The target is a mycothiol-dependent maleylpyruvate isomerase metal-binding domain-containing protein from Actinomycetes.

Target sequence: MTPELTRLAAELTTVIDDVAAAFGGPADPTLSGELDCDPTTPGHLLCWQYGVRVDHPAAPETTLTTLLPALRRDGWESHDRSTPREQITRFTRDGADFTIHIAGPVTIIGSTRPVPA

Starting minibinder sequence: MNLSNEEIKELMQFVAEFMINNPGDEKKLDESFEYYISDFSDEQKELLKIYYEYYKEYFKKLQ

In silico complex, binder last:
Amino acid sequence: MTPELTRLAAELTTVIDDVAAAFGGPADPTLSGELDCDPTTPGHLLCWQYGVRVDHPAAPETTLTTLLPALRRDGWESHDRSTPREQITRFTRDGADFTIHIAGPVTIIGSTRPVPA
Amino acid sequence: MNLSNEEIKELMQFVAEFMINNPGDEKKLDESFEYYISDFSDEQKELLKIYYEYYKEYFKKLQ
Repeated sequence: MTPELTRLAAELTTVIDDVAAAFGGPADPTLSGELDCDPTTPGHLLCWQYGVRVDHPAAPETTLTTLLPALRRDGWESHDRSTPREQITRFTRDGADFTIHIAGPVTIIGSTRPVPA
Repeated sequence: MNLSNEEIKELMQFVAEFMINNPGDEKKLDESFEYYISDFSDEQKELLKIYYEYYKEYFKKLQ
């Protein structure tokens, strides 16, 4: 991994782990890795993806409400992507993103902004 | 018309979340993907299928 992608991955991982801790844990890692952001031009633009799951979140809707102003203060924009069945909030900052998906368990998955390989 | 970076990232998220929450059920994932893309143009569907197959194979290797 390039130094830039390594730095971005560490930053995103810290944010996602901190968000997961707010839901009360334990958080189980679900994925981490480098991938092509654009698979039609492989090897040119790289992202890092990271995800965790909290199987038994404490008061997840209240926790999300508390997290919103804190994440906005840290520069994240929130976007509602909920369906009638599931609460989904997407957060974006400087080309990085993550989603908080509440459907019994809480799933948090995000990716860094793309960087040239 | 091409896909935006947001559309690409949302598809990546869809596949990851589905496979994490429904491990081993590729048939259900394929069906959900067809529903997911149903409102896109034919040109966008072709790109989405390329990205979908890449992400599906990528996440299968992580499992």

Every structure and outcome here is predicted, and none comes from measurement.

What does K9Q, in the binder's first helix, do to the starting design?

Prediction: The effect is positive, and this mutant becomes the current lead. Lys9 forms a salt bridge with target Asp97 and hydrogen bonds to Ser111 and the backbone of Gly95 and Thr112. Gln9 keeps the Gly95 bond, rests against Asp97 and bonds to target Arg90. A neutral amide, able to donate and accept hydrogen bonds, may suit this spot between opposite charges.

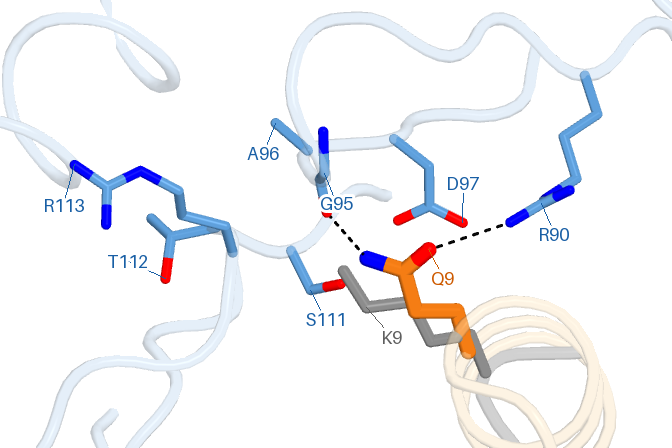
K9Q near target Arg90, Gly95 and Asp97, with the old side chain gray, the new one orange and target residues blue. Dashes in these pictures mark polar contacts in a single prediction; the description keeps to bonds found in a majority of the models.

How does glutamine fare farther along that helix, as I20Q?

Prediction: The calculation disfavors it. Binder Ile20 nestles against target Thr30, Leu31 and Ile109, whereas the mutant cannot be placed reliably. That largely nonpolar patch probably offers an amide little in return for shedding its water.

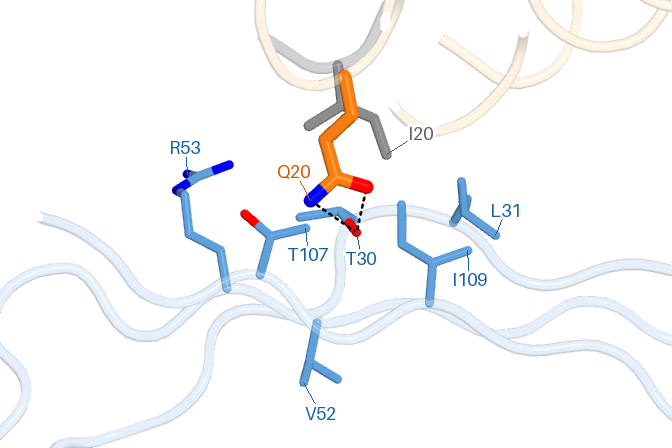
I20Q beside target Thr30, Leu31 and Ile109.

What if Q9Y and Q13H put rings in place of glutamines?

Prediction: The effect is negative. The edits remove the amides of binder Gln9 and Gln13, the latter bonded to target Thr99 and the Ile109 backbone. Rings may fit this polar area poorly, but no dependable complex emerges, and neither edit can be blamed alone.

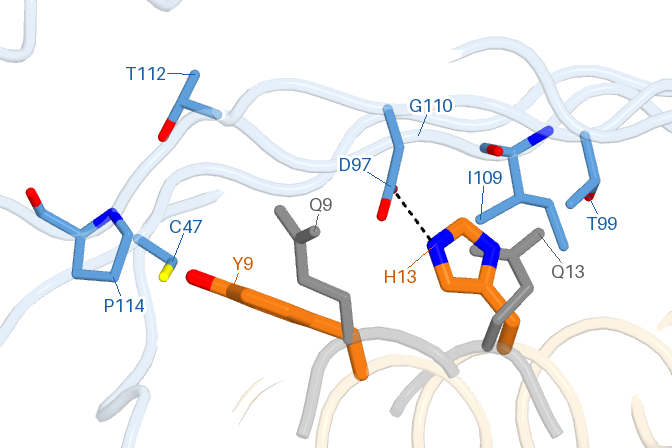
Q9Y and Q13H near target Asp97, Thr99 and Ile109.

What comes of pairing N5F with Q13N?

Prediction: The pair is favored and joins the current lead. Binder Asn5 only grazes target Pro114, while Phe5 lies against Cys37, Cys47, Arg113 and Pro114. The shorter Asn13 trades the glutamine's contacts for a hydrogen bond to target Asp97. Burial of the ring is a plausible benefit, though either edit could be responsible.

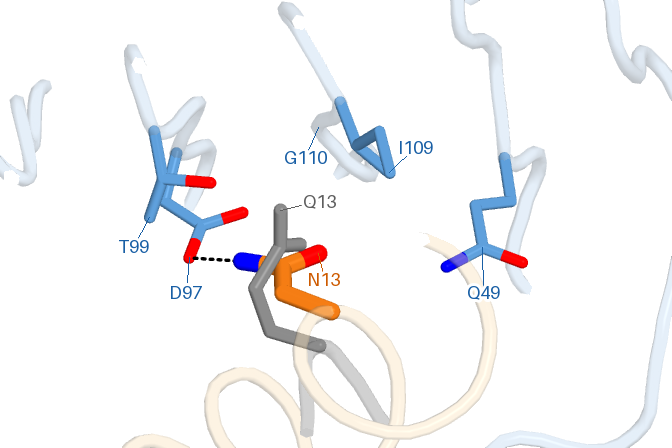
Q13N beside target Asp97, Thr99 and Ile109.

How does the design respond to E17D together with F59E, in the third helix?

Prediction: This mutant is disfavored. Binder Asp17 bonds to target His101 but lacks the contact Glu17 makes with target Thr107. Glu59 finds no lasting partner, where Phe59 touches target Leu31 and Gln49. Lost packing may outweigh the new bond.

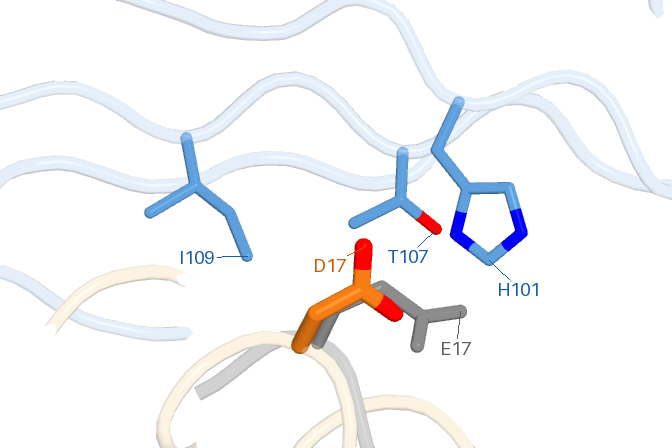
E17D with target His101, Thr107 and Ile109.

What happens when Q9L makes position 9 nonpolar?

Prediction: The effect is negative, so Gln9 stays. In the current lead it bonds to target Arg90, Ser111 and the Gly95 backbone, whereas Leu9 merely leans on target Pro114. This single edit suggests that the amide's hydrogen bonds matter more than nonpolar bulk of similar size.

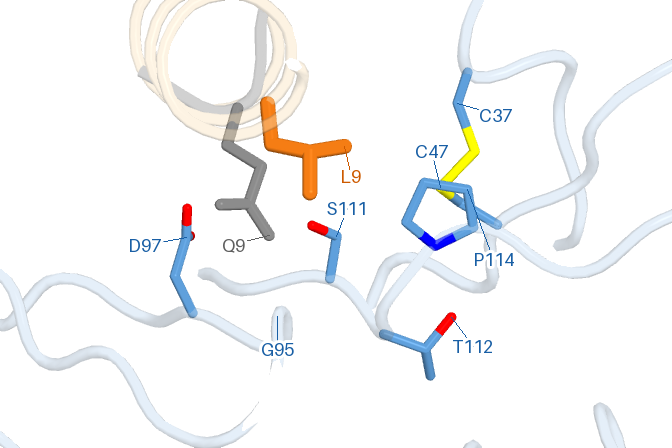
Q9L among target Gly95, Asp97, Ser111 and Pro114.

Where do F5Y, A16I, Y54W and F59Y together take the design?

Prediction: They are strongly disfavored. Each enlarges a side chain already touching the target: binder Ala16 sits against target Ile109, for example, and binder Tyr54 bonds to target Asp36. Crowding is possible, but the mutant's placement is too uncertain to show it.

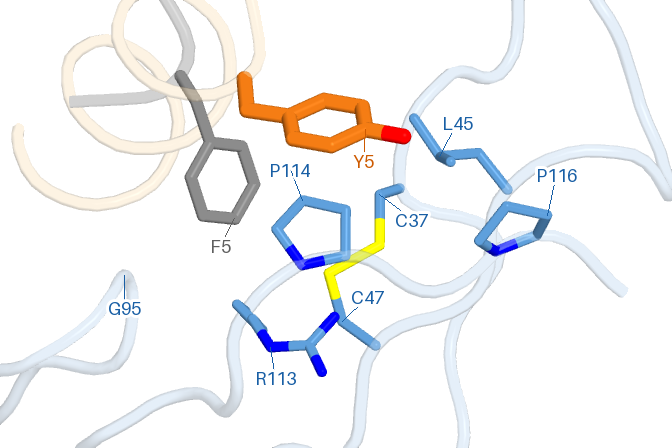
F5Y near target Cys37, Leu45, Cys47 and Pro114.

What about combining M12I, E17F, M19A and Y51F?

Prediction: The effect is strongly positive, and all four edits are carried forward. Binder Glu17 lies across target His101, Thr107 and Ile109, close to the like charge of target Glu86. Phe17 covers the same surface without that repulsion, a likely contribution, although it is not tested alone.

Binder Ile12 keeps the contact with target Leu35, and Ala19 just brushes target Leu31, where Met19 has no steady partner. Phe51 gives up the tyrosine's bond to target Asp38 but still rests on Asp38 and Pro39. Binder Tyr58 also gains bonds to target Gln49 and the Gly33 backbone.

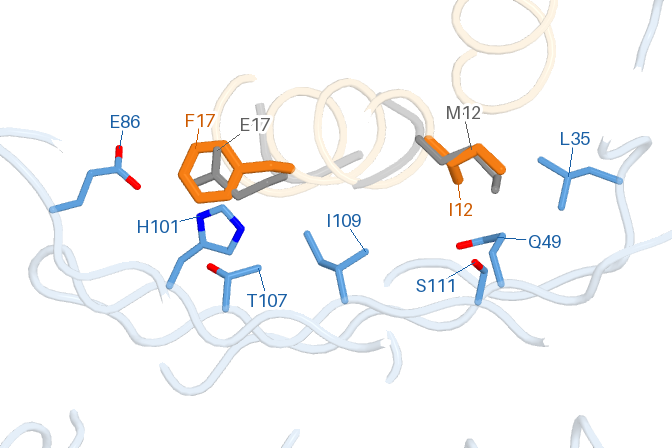
E17F and M12I with target Leu35, Glu86, His101, Thr107 and Ile109.

Does the charge reversal E53K, in the third helix, make a difference?

Prediction: The calculation strongly disfavors it. Neither Glu53 nor Lys53 holds a steady contact with the target. Elsewhere, binder Ile20 loses packing against target Gly51 and Arg53 while other contacts appear, but these shifts do not readily explain so large an effect.

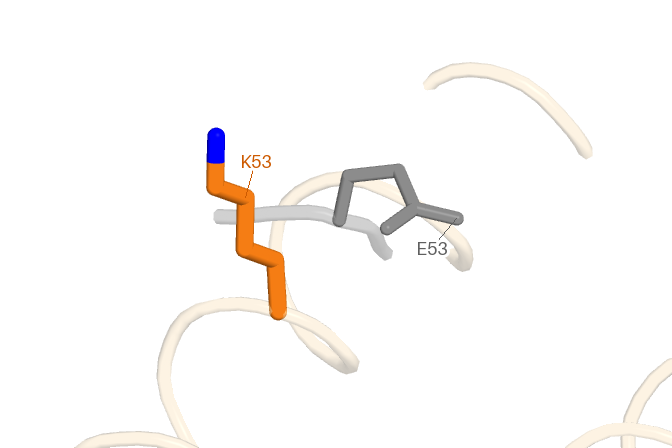
E53K on the binder, with no target residue near enough to draw.

How do Q9R, E10L, I20F and F51Y fare as a group?

Prediction: Their effect is strongly negative. Leucine cannot form the salt bridges that binder Glu10 makes with target Arg81 and Arg90, and Arg9 would bring positive charge near Arg90. Phe20 may also be too bulky for the isoleucine's place. Without a trustworthy complex, these remain guesses.

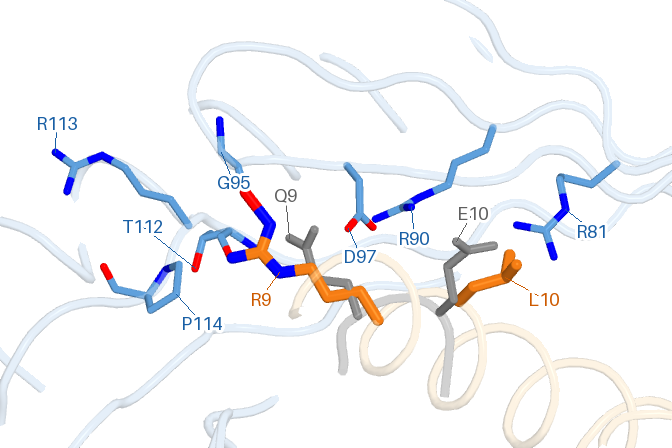
Q9R and E10L near target Arg81, Arg90 and Asp97.

What follows from E7Q and L47E, at the margins of the interface?

Prediction: The pair is heavily disfavored. Binder position 7 has no lasting target contact either way, and Glu47 loses only the leucine's faint touch on target Thr40. Binder Glu6 loses its salt bridge to target Arg90, and Phe17 its contact with target Ile109, so the cause may be indirect.

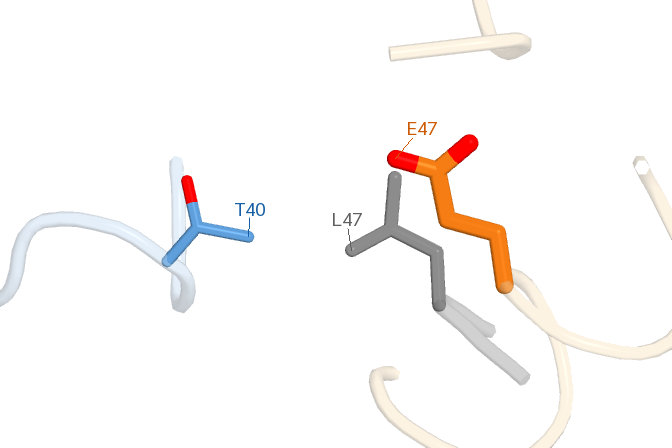
L47E beside target Thr40.

What does F51K do, placing a positive charge near target Asp38?

Prediction: It has a large negative effect. Binder Lys51 forms a salt bridge with Asp38, but the ring's packing against target Asp38 and Pro39 disappears. A salt bridge competes with water, and this one apparently cannot replace an aromatic face against proline.

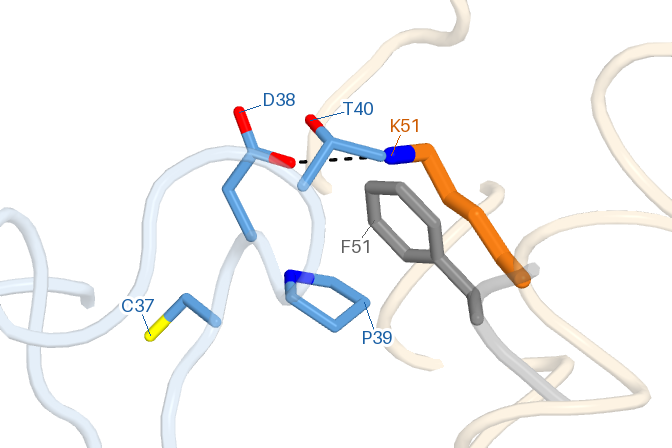
F51K with target Asp38, Pro39 and Thr40.

How does the first helix take I12S and N13P?

Prediction: This mutant is strongly disfavored. Binder Ser12 loses the isoleucine's hold on target Leu35. Pro13 touches target Thr99 but lacks the bonds Asn13 now makes to Asp97 and Thr99. Proline, having no backbone amide hydrogen, may also distort the helix, consistent with binder Gln9 losing its bonds to target Arg90 and Ser111.

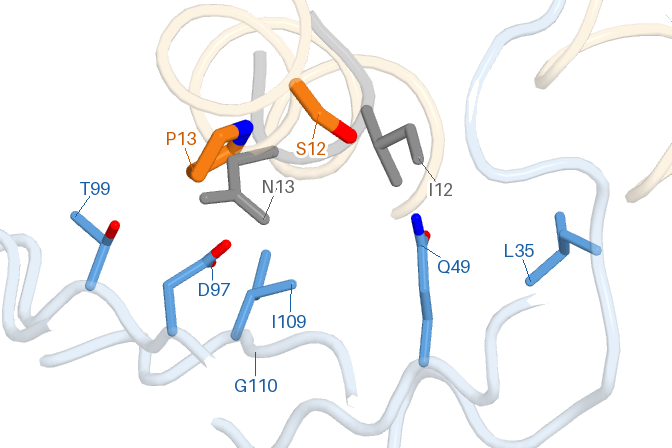
N13P and I12S near target Leu35, Asp97 and Thr99.

What if F5Y and F17Y each add a hydroxyl to a ring?

Prediction: The effect is strongly negative. Binder Tyr5 retains the contacts Phe5 now has with target Leu45 and Pro114, while Tyr17 keeps its ring contacts and adds a bond to target Glu86. Binder Glu6 loses its salt bridge to target Arg90. Partly burying the hydroxyls may be costly, but the contacts explain little.

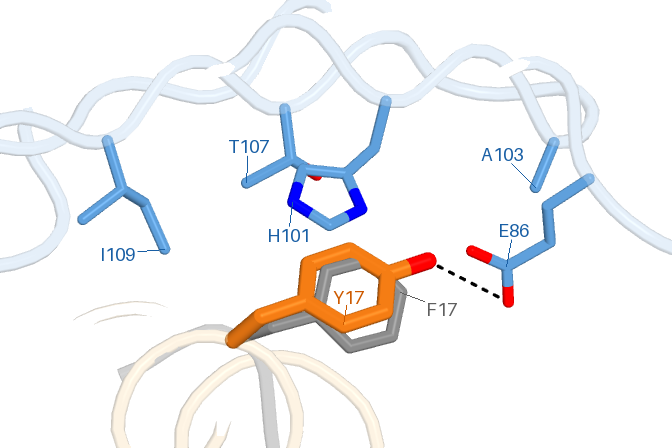
F17Y beside target Glu86, His101, Thr107 and Ile109.

How do aliphatic side chains compare with rings in F5L and F59I?

Prediction: They are strongly disfavored by the calculation. Binder Leu5 touches target Gly95 and Pro114 but no longer Leu45, and Ile59 only skims target Leu31 and Gln49, where Phe59 rests against Gln49. The smaller side chains may cover these sites less well.

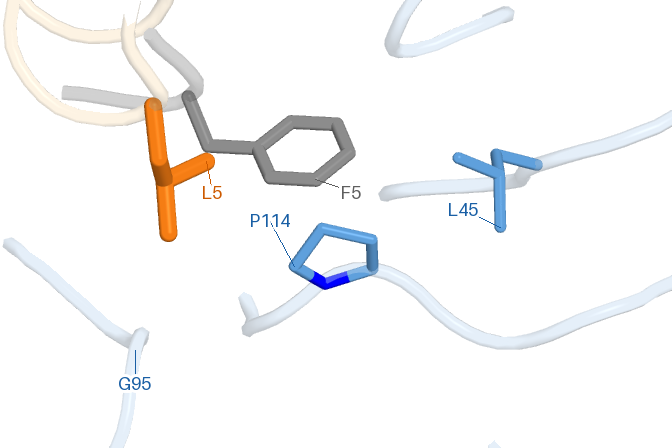
F5L with target Leu45, Gly95 and Pro114.

What results when F17Y is paired with F51Y?

Prediction: The effect is large and negative. Binder Tyr17 again bonds to target Glu86, and Tyr51 to target Asp38, neither of which phenylalanine can do. Meanwhile, binder Glu6 loses its salt bridge and Ile20 some of its packing. Both mutants containing F17Y fare badly, which casts suspicion on that edit without isolating it.

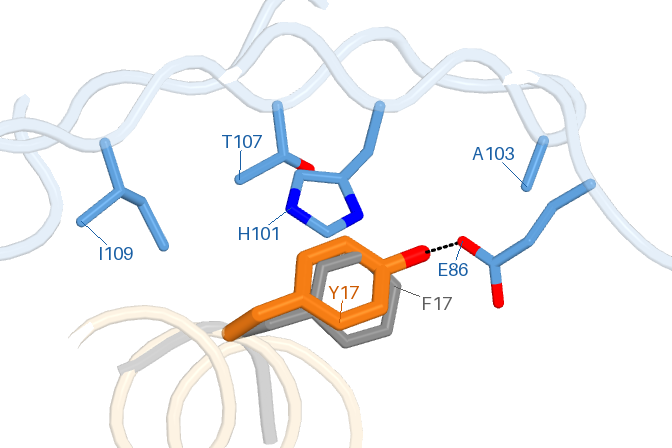
F17Y near target Glu86, His101 and Ile109.

The best design overall carries N5F, K9Q, M12I, Q13N, E17F, M19A and Y51F. The calculation strongly favors it over the start and models its interface with confidence.

Final sequence: MNLSFEEIQELINFVAFFAINNPGDEKKLDESFEYYISDFSDEQKELLKIFYEYYKEYFKKLQ

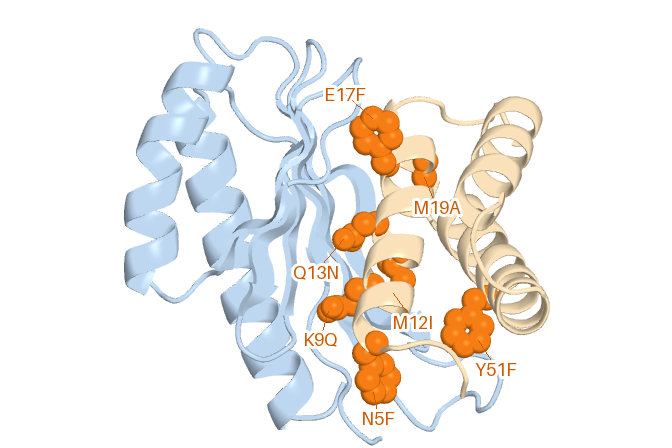
The whole final complex, with the target pale blue, the binder pale orange and side chains that differ from the start as orange spheres.

Against this target, the predictions favor a first helix with a polar center amid nonpolar contacts. The amides of binder Gln9 and Asn13 bond around target Arg90, Asp97, Thr99 and Ser111, while binder Glu6 and Glu10 pair with the target's arginines. Around them, the favored design sets Phe5 against target Leu45 and Pro114, Ile12 against target Leu35, and small Ala16, aromatic Phe17 and aliphatic Ile20 around target Ile109.

On the third helix, the predictions favor aromatic side chains: Phe51 against target Pro39, Phe59 against target Gln49, and Tyr54, Tyr55 and Tyr58 bonding to the target backbone between Gly33 and Cys37.

Single edits argue against lysine or leucine at binder position 9, glutamine at 20, and lysine at 51 or 53. Combined edits suggest, less directly, avoiding proline within the first helix, acid or hydroxyl groups at 17, and replacement of the phenylalanines at 5 and 59. An added hydrogen bond or salt bridge is not enough to make a mutant favored, especially when packing is lost along the way.